# Recognition of CARD19 by an antibody Fv

The target is caspase recruitment domain-containing protein 19 (CARD19) from Euteleosteomorpha, a group of bony fishes; the sequence may cover only one domain. The site is largely helical, with adjoining loops, and mixes charged, polar and hydrophobic side chains. All structures and outcomes here come from computation, not from measurement.

Target: MTDLDDYHEQLQKDAHFLCSDQRMDTELVDRLVLQLNRIYPQILSDKEAHRFRNQSVPTKVRLAELLKHLNEKGEESCHEFYRGLHIHAEDIYYSLPSRVRQRGENT

Starting Fv: VH: QVKLVQSGAEVKKPGASVKVSCKASGYTFTRNPMAWVRQAPGQGLEWIGEIRIKDGKKNYAQKFQGRATMTADTSTSTVYMELSSLRSEDTAVYYCARLSYSDRVMDVWGQGTTVTVSS VL: DIQMTQSPSSLSASVGDRVTITCQASQDILLYLNWYQQKPGKAPKLLIYYAKLLQSGVPSRFSGSGSGTDYTFTISSLQPEDIATYYCQQDLGLPRTFGGGTKVEIK

A model of the two together, with the target as the first chain:
């Protein structure tokens, strides 16, 4: 079995795709932030969630900052982001460069 | 194939302790957390807690905090759950269940271990 | 703790009937809901996760839907082998909590 990328490495590979995909709209991004704030153990504090749901900041900018922040937080935070995508945006989840590659290698 | 095999039935007196084992096979043991769930006779399912095998992090339901202890032995691919200060209401079938790697859902369950607490 | 209220507690239906079970959470669980089947004397078996996704190998007559606090599990055409107790379970918070179960019988 080849080494599988850690979730933070997968997120680095997927970041450009995510920030470019029109389906990553305001509703979805806000829902992902809510999920990260409400899940136990909490990934985003209330203060961080408020920051990333600030409607005066364009959604693409908020998403880019969120992904950078999750990478800095570490593996568990990135993993939880992918769980959120799987549940709330299954079509995007299976379209990701990391998922297309893994499907070909691990199916 | 992924398989969880639990230790056999136990009969205990109130105040004693019980230790149930769950041996995993067919997957990389340290990759997946393991949960423990119990079911009293004729009743529903109750989550006791879970252990993240890779680093030993544990979470217990509050009612079991201080009475339940989960451990893992990576050399034998076995998880243990010990419940102390047993009472008659602890009579139940105790299940181990693997949490799937990506989605953390209880996707594979052991056969269950019946623990009977009676005086 | 997030409480899960499941109804009905039992039901009887004929082979071929559509069966519907509902589950209500004490707070929004963001589609973090699973459904299990437990046949007499057996361990539970995962059928549905993330409210609507079928576990591998689960027949397509089983489905799930819902959002927020209200979720529904459906057997589109009841079969004799579906005699079991069905449980919902939330995955948003710890402790993970289950509904009280629904016993399904063939009349």
């Amino acid at each position: 079995m080849t080494d599988l990328d850690d979730y933070h490495e997968q997120l680095q590979k997927d970041a450009h795709f995510l920030c470019s995909d029109q389906r990553m709209d305001t509703e979805l991004v806000d829902r992902l932030v809510l999920q990260l704030n409400r899940i136990y153990p909490q990934i985003l504090s209330d203060k961080e969630a408020h920051r990333f749901r600030n409607q005066s900041v364009p959604t693409k900018v908020r998403l880019a900052e969120l992904l950078k922040h999750l990478n800095e937080k570490g593996e568990e935070s990135c993993h939880e982001f992918y769980r959120g995508l799987h549940i709330h945006a299954e079509d995007i989840y299976y379209s990701l460069p990391s998922r297309v590659r893994q499907r070909g290698e691990n199916t | 194939q992924v398989k969880l095999v639990q230790s056999g039935a136990e009969v205990k007196k109130p105040g004693a302790s019980v230790k149930v084992s769950c041996k995993a096979s067919g997957y990389t043991f340290t990759r997946n957390p393991m949960a423990w769930v119990r079911q009293a006779p004729g009743q529903g399912l109750e989550w006791i807690g879970e252990i993240r095998i890779k680093d030993g992090k544990k979470n217990y339901a509050q009612k079991f905090q201080g009475r339940a202890t989960m451990t893992a032995d990576t050399s034998t691919s076995t998880v243990y759950m010990e419940l102390s200060s047993l009472r008659s209401e602890d009579t139940a079938v105790y299940y181990c269940a693997r949490l799937s790697y990506s989605d953390r859902v209880m996707d594979v369950w052991g056969q269950g271990t019946t623990v009977t607490v009676s005086s | 703790d997030i409480q899960m209220t499941q109804s009905p507690s039992s039901l009887s239906a004929s082979v071929g009937d559509r069966v519907t079970i509902t589950c209500q959470a004490s707070q929004d669980i963001l589609l973090y809901l699973n459904w299990y089947q437990q046949k007499p004397g057996k361990a539970p078996k995962l059928l549905i996760y993330y409210a609507k996704l079928l576990q591998s190998g689960v027949p397509s007559r089983f489905s799930g839907s819902g959002s927020g606090t209200d979720y529904t599990f459906t057997i589109s055409s009841l079969q004799p082998e579906d005699i079991a107790t069905y449980y919902c379970q939330q995955d948003l918070g710890l402790p993970r909590t289950f509904g009280g179960g629904t016993k399904v019988e063939i009349k």

Numbering is sequential along each chain. Binder residues carry the prefix VH or VL, and unprefixed residues are the target's.

Initially, CDR-H3 lies against Y7, H79, E80, R83 and H86, while VH R52 forms a salt bridge with E76. The light chain covers L34, Q35, R38, I39 and Y40, along with H86, I87 and H88. Each step is compared with the baseline, the best design so far.

## Step 1: VL L30R

VL L30, in CDR-L1, packs against L34, Q35 and R38. Introduced into the binder, L30R severely compromises predicted affinity and is discarded. The variant cannot be placed on the target with confidence, so its contacts are unknown. Plausibly, arginine both spoils a hydrophobic fit and repels R38.

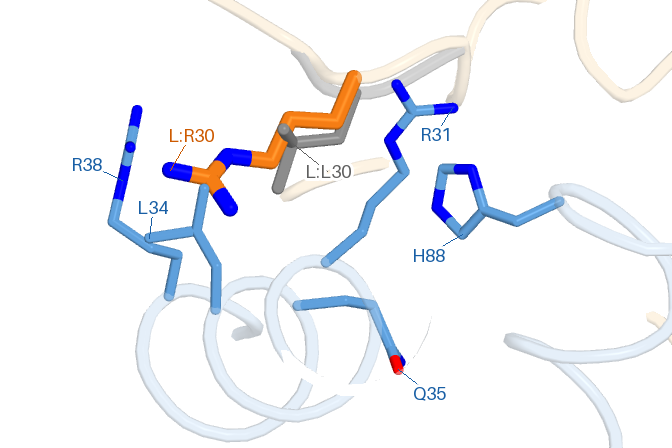
VL L30R, overlaid on the baseline pose near R31, L34, Q35, R38 and H88, with the old side chain gray, the new one orange and target residues blue. The close-ups each come from a single predicted structure, whose polar contacts are dashed; the description keeps to bonds found in a majority of the models.

## Step 2: VH R104H

VH R104, in CDR-H3, forms a salt bridge with E80, hydrogen-bonds to H79 and packs on H79 and R83, despite sharing the latter's charge. Set against the baseline, R104H is at a disadvantage in predicted binding and is dropped. Histidine retains only the packing, while VH Y101 picks up L4. A shorter, mostly neutral side chain probably cannot replace arginine's polar contacts.

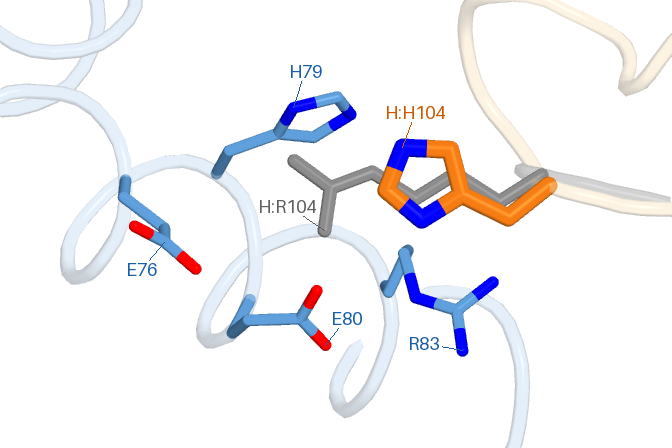
VH R104H with E76, H79, E80 and R83.

## Step 3: VH N59I

VH N59, in CDR-H2, grazes Y40. In the modelled complex, N59I is affinity-neutral, and the baseline stands. Isoleucine makes no lasting contact, but there was apparently little to lose.

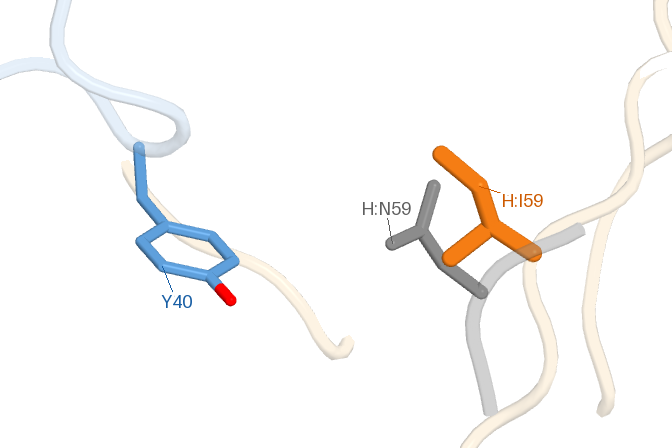
VH N59I with Y40.

## Step 4: VL G93Q

VL G93, in CDR-L3, only brushes Y40. With G93Q, the binder is expected to bind more strongly, and this becomes the baseline. Glutamine hydrogen-bonds to the backbone of R38. Elsewhere, VH K54 gains a salt bridge with D5, VH N59 hydrogen-bonds to and packs on Y40, and VH R104 stops packing on H79. The amide likely supplies an anchor that glycine cannot, though the other shifts may contribute.

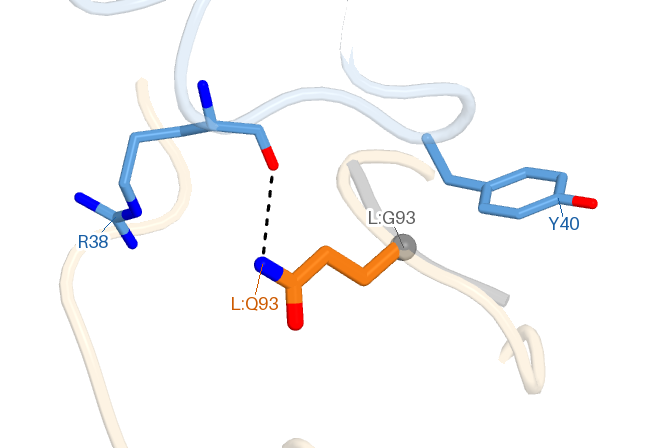
VL G93Q with R38 and Y40.

## Step 5: VL L53I

VL L53, in CDR-L2, rests on H86. L53I yields parity in predicted affinity and is not adopted. Isoleucine only skims H86 and E90, while VH K57 gains a hydrogen bond to Y40. The exact shape of this side chain seems to matter little.

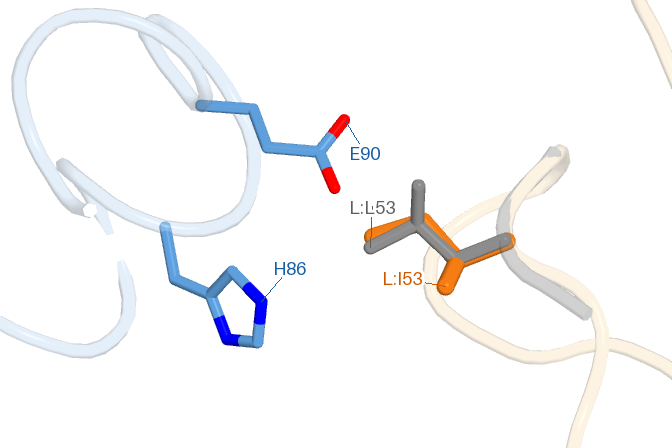
VL L53I with H86 and E90.

## Step 6: VH Y101M

VH Y101, in CDR-H3, packs on L4, Y7 and H79, and makes a backbone hydrogen bond to H79. Y101M is classed as lowering predicted affinity, so tyrosine stays. Methionine makes backbone hydrogen bonds with Y7 and H79 but loses the packing. VH R104 regains packing on H79, while VL Q27 and VL D28 lose hydrogen bonds to R38. A flat ring probably suits this aromatic patch better than a flexible chain.

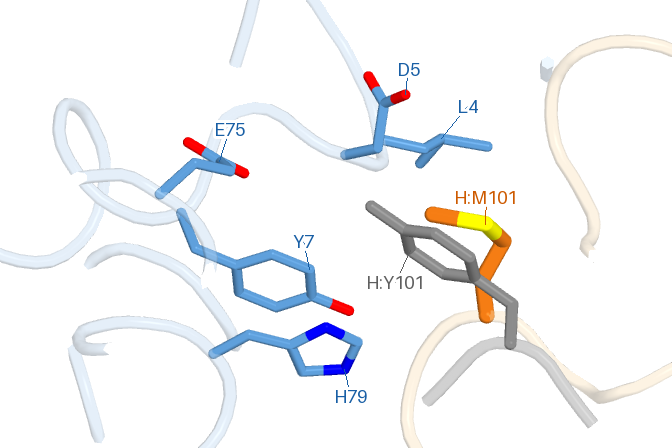
VH Y101M with L4, D5, Y7, E75 and H79.

## Step 7: VL D91L

VL D91, in CDR-L3, has marginal contact with I39 and R83. Predicted affinity is conserved when D91L is introduced, and the baseline is unchanged. Leucine merely grazes I39. VH S102 gains a backbone hydrogen bond to R83, and VL Y32 a hydrogen bond to E80. Meanwhile, VH Y101 and VH S102 lose contacts with Y7, and VH Y101 its backbone bond to H79. These changes may offset one another.

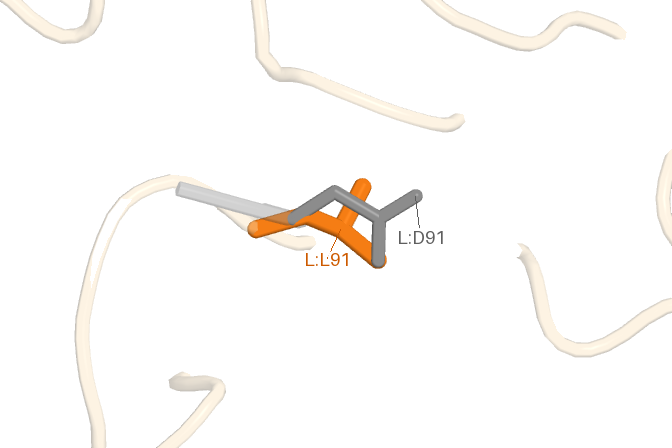
VL D91L, with no target residue near enough to show.

## Step 8: VH R104Q

VH R104 still pairs with E80, hydrogen-bonds to H79 and lies against R83. Between R104Q and the baseline, predicted binding favors the baseline, which is kept. Like histidine, glutamine packs on H79 and R83 without the polar contacts. VL Q93 gains packing on Y40, but VH K54 loses D5 and VH N59 loses Y40. Both replacements suggest that pairing with E80 and H79 outweighs any repulsion from R83.

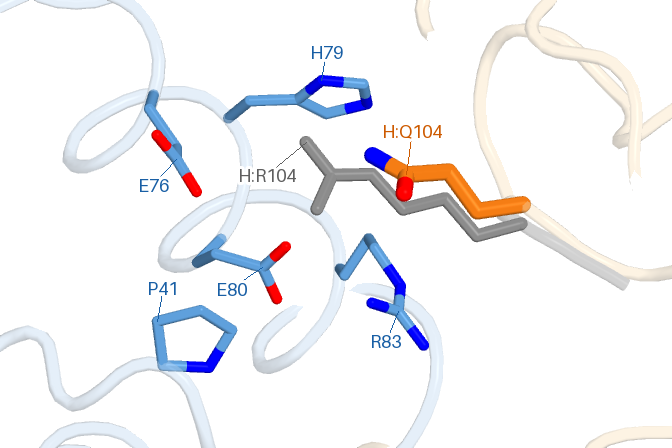
VH R104Q with P41, E76, H79, E80 and R83.

## Step 9: VL Y32M

VL Y32, in CDR-L1, hydrogen-bonds to Q35 and packs on Q35, I39 and I87. For the modelled complex, Y32M is affinity-enhancing, and it enters the baseline. Methionine keeps the packing and gives up the hydrogen bond, so contacts alone do not explain the gain. The tyrosine ring may be too bulky here.

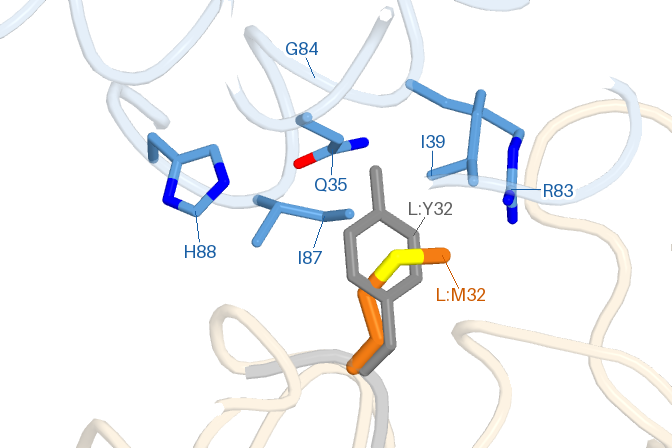
VL Y32M with Q35, I39, R83, G84, I87 and H88.

## Step 10: VH S102E

VH S102, in CDR-H3, hydrogen-bonds to Y7 and, through a backbone interaction, to H79. Carrying S102E, the binder is predicted to bind about as strongly, so serine remains. Glutamate keeps the H79 bond and trades Y7 for Y93. The backbone contact may matter more than the side chain.

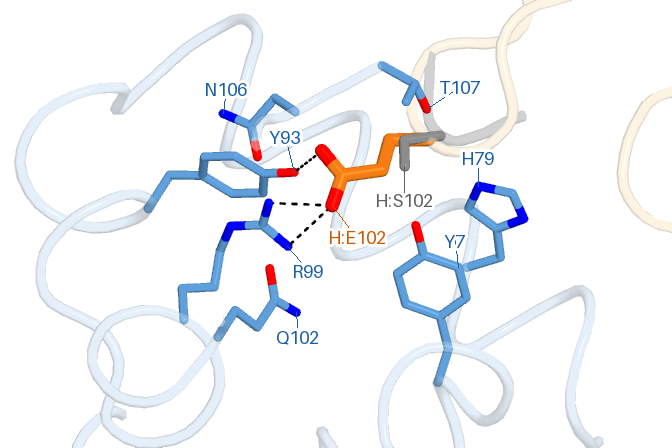
VH S102E with Y7, H79, Y93, R99, Q102, N106 and T107.

## Step 11: VH M34V

VH M34, in CDR-H1, has no persistent target contact. M34V leaves computed affinity level and is set aside. Valine likewise stays clear of the target, as expected at a position that usually faces the antibody core.

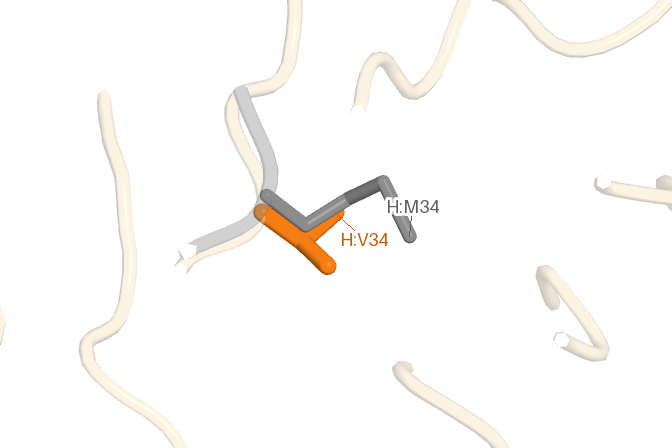
VH M34V, with no target residue within drawing range.

## Step 12: VH S102A

This mutation removes the hydroxyl of VH S102, which bonds to Y7 alongside the backbone link to H79. S102A is predicted to be affinity-preserving and is not retained. Alanine keeps only the H79 link, suggesting that the Y7 bond is dispensable.

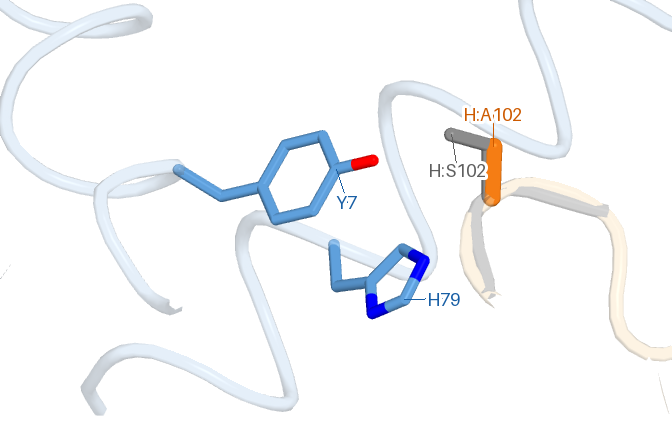
VH S102A with Y7 and H79.

## Step 13: VL L53I

VL L53 still packs on H86 in the baseline that now includes VL M32. Introduced here, L53I conserves predicted affinity, and leucine stays. This time isoleucine packs on H86 too, so the isomers appear interchangeable.

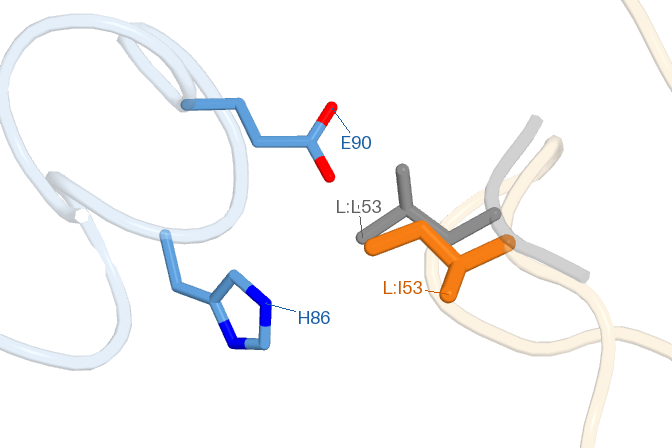
VL L53I with H86 and E90.

## Step 14: VH G26L

VH G26, in CDR-H1, makes no regular contact with the target. G26L ties with the baseline in predicted binding and is left out. Leucine finds no steady partner either, so the added hydrophobic surface apparently goes unused.

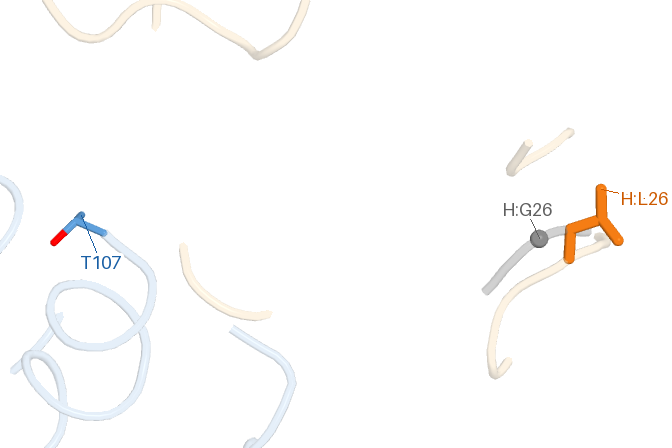
VH G26L with T107.

## Step 15: VH T28N

VH T28, also in CDR-H1, lightly touches M1. T28N is affinity-neutral in the computed complex, leaving the baseline in place. Asparagine loses that fleeting contact, which presumably contributed little.

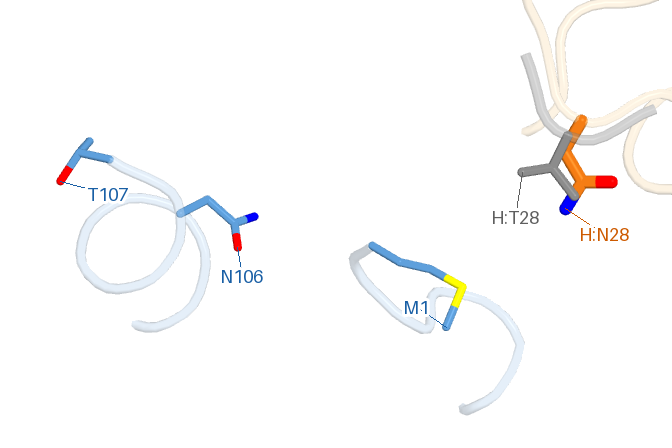
VH T28N with M1, N106 and T107.

## Step 16: VL M32N

VL M32 packs on Q35, I39 and I87. With M32N, the binder is expected to hold the target more strongly, and the mutation is carried forward. Asparagine gives up that packing but hydrogen-bonds to Q35, and VL L30 also stops packing on Q35. The progression from tyrosine through methionine to asparagine suggests that less bulk helps, with a compact amide also satisfying Q35.

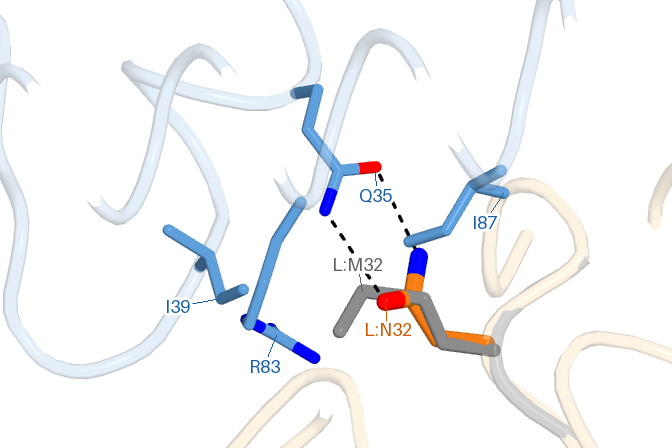
VL M32N with Q35, I39, R83 and I87.

## Step 17: VH N59V

VH N59 now hydrogen-bonds to Y40 and packs against it. N59V gives predicted parity and is not taken up. Valine hardly reaches Y40. As with isoleucine earlier, the position seems tolerant, even when a hydrogen bond is at stake.

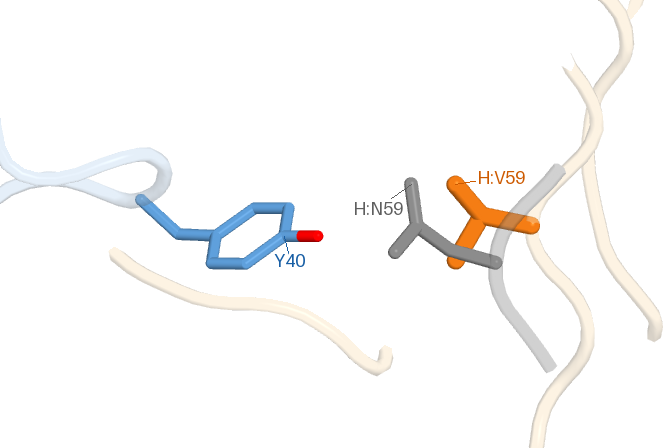
VH N59V with Y40.

## Step 18: VL Y50M

VL Y50, in CDR-L2, hydrogen-bonds to R83 and packs on H86 and I87. Y50M is rated as preserving predicted affinity, so the baseline holds. Methionine keeps the packing. R83 loses its bond to tyrosine but gains a hydrogen bond from VL N32 and a salt bridge with VL D91, which may compensate.

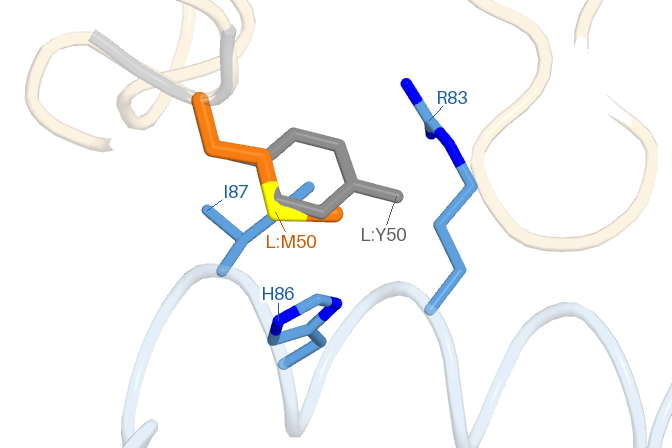
VL Y50M with R83, H86 and I87.

## The resulting design

The best design carries VL G93Q and VL Y32N, the latter reached through methionine. Its predicted binding is far better than that of the starting Fv, and its interface is modelled with confidence.

Final Fv: VH: QVKLVQSGAEVKKPGASVKVSCKASGYTFTRNPMAWVRQAPGQGLEWIGEIRIKDGKKNYAQKFQGRATMTADTSTSTVYMELSSLRSEDTAVYYCARLSYSDRVMDVWGQGTTVTVSS VL: DIQMTQSPSSLSASVGDRVTITCQASQDILLNLNWYQQKPGKAPKLLIYYAKLLQSGVPSRFSGSGSGTDYTFTISSLQPEDIATYYCQQDLQLPRTFGGGTKVEIK

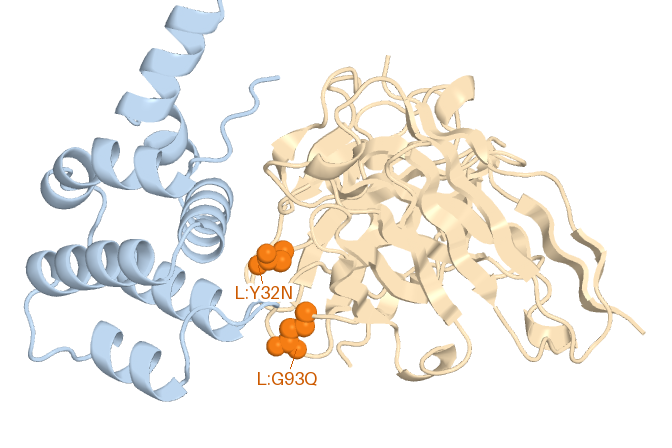
The final complex, with the target pale blue, the binder pale orange and side chains that differ from the start as orange spheres.

## What the target asks of a binder

In CDR-H3, the predictions favor an aromatic ring at VH 101 against Y7, and arginine at VH 104 to engage E80 and H79. In the light chain, they favor leucine at VL 30 against L34 and R38, a compact amide at VL 32 facing Q35, and glutamine at VL 93 to reach the R38 backbone.

Other contacts in the final model go untested. They include the salt bridges of VH R31 with D5 and VH R52 with E76, the bonds of VH D103 to R83 and H86, and hydrophobic packing by VL L31, VL L92 and VL L94.

VH 26, 28, 34, 59 and 102 and VL 50, 53 and 91 tolerate the mutations tried, without predicted benefit. The predictions argue against a bulky ring at VL 32, methionine at VH 101, shorter neutral residues at VH 104 and, most strongly, arginine at VL 30 beside the target's R38.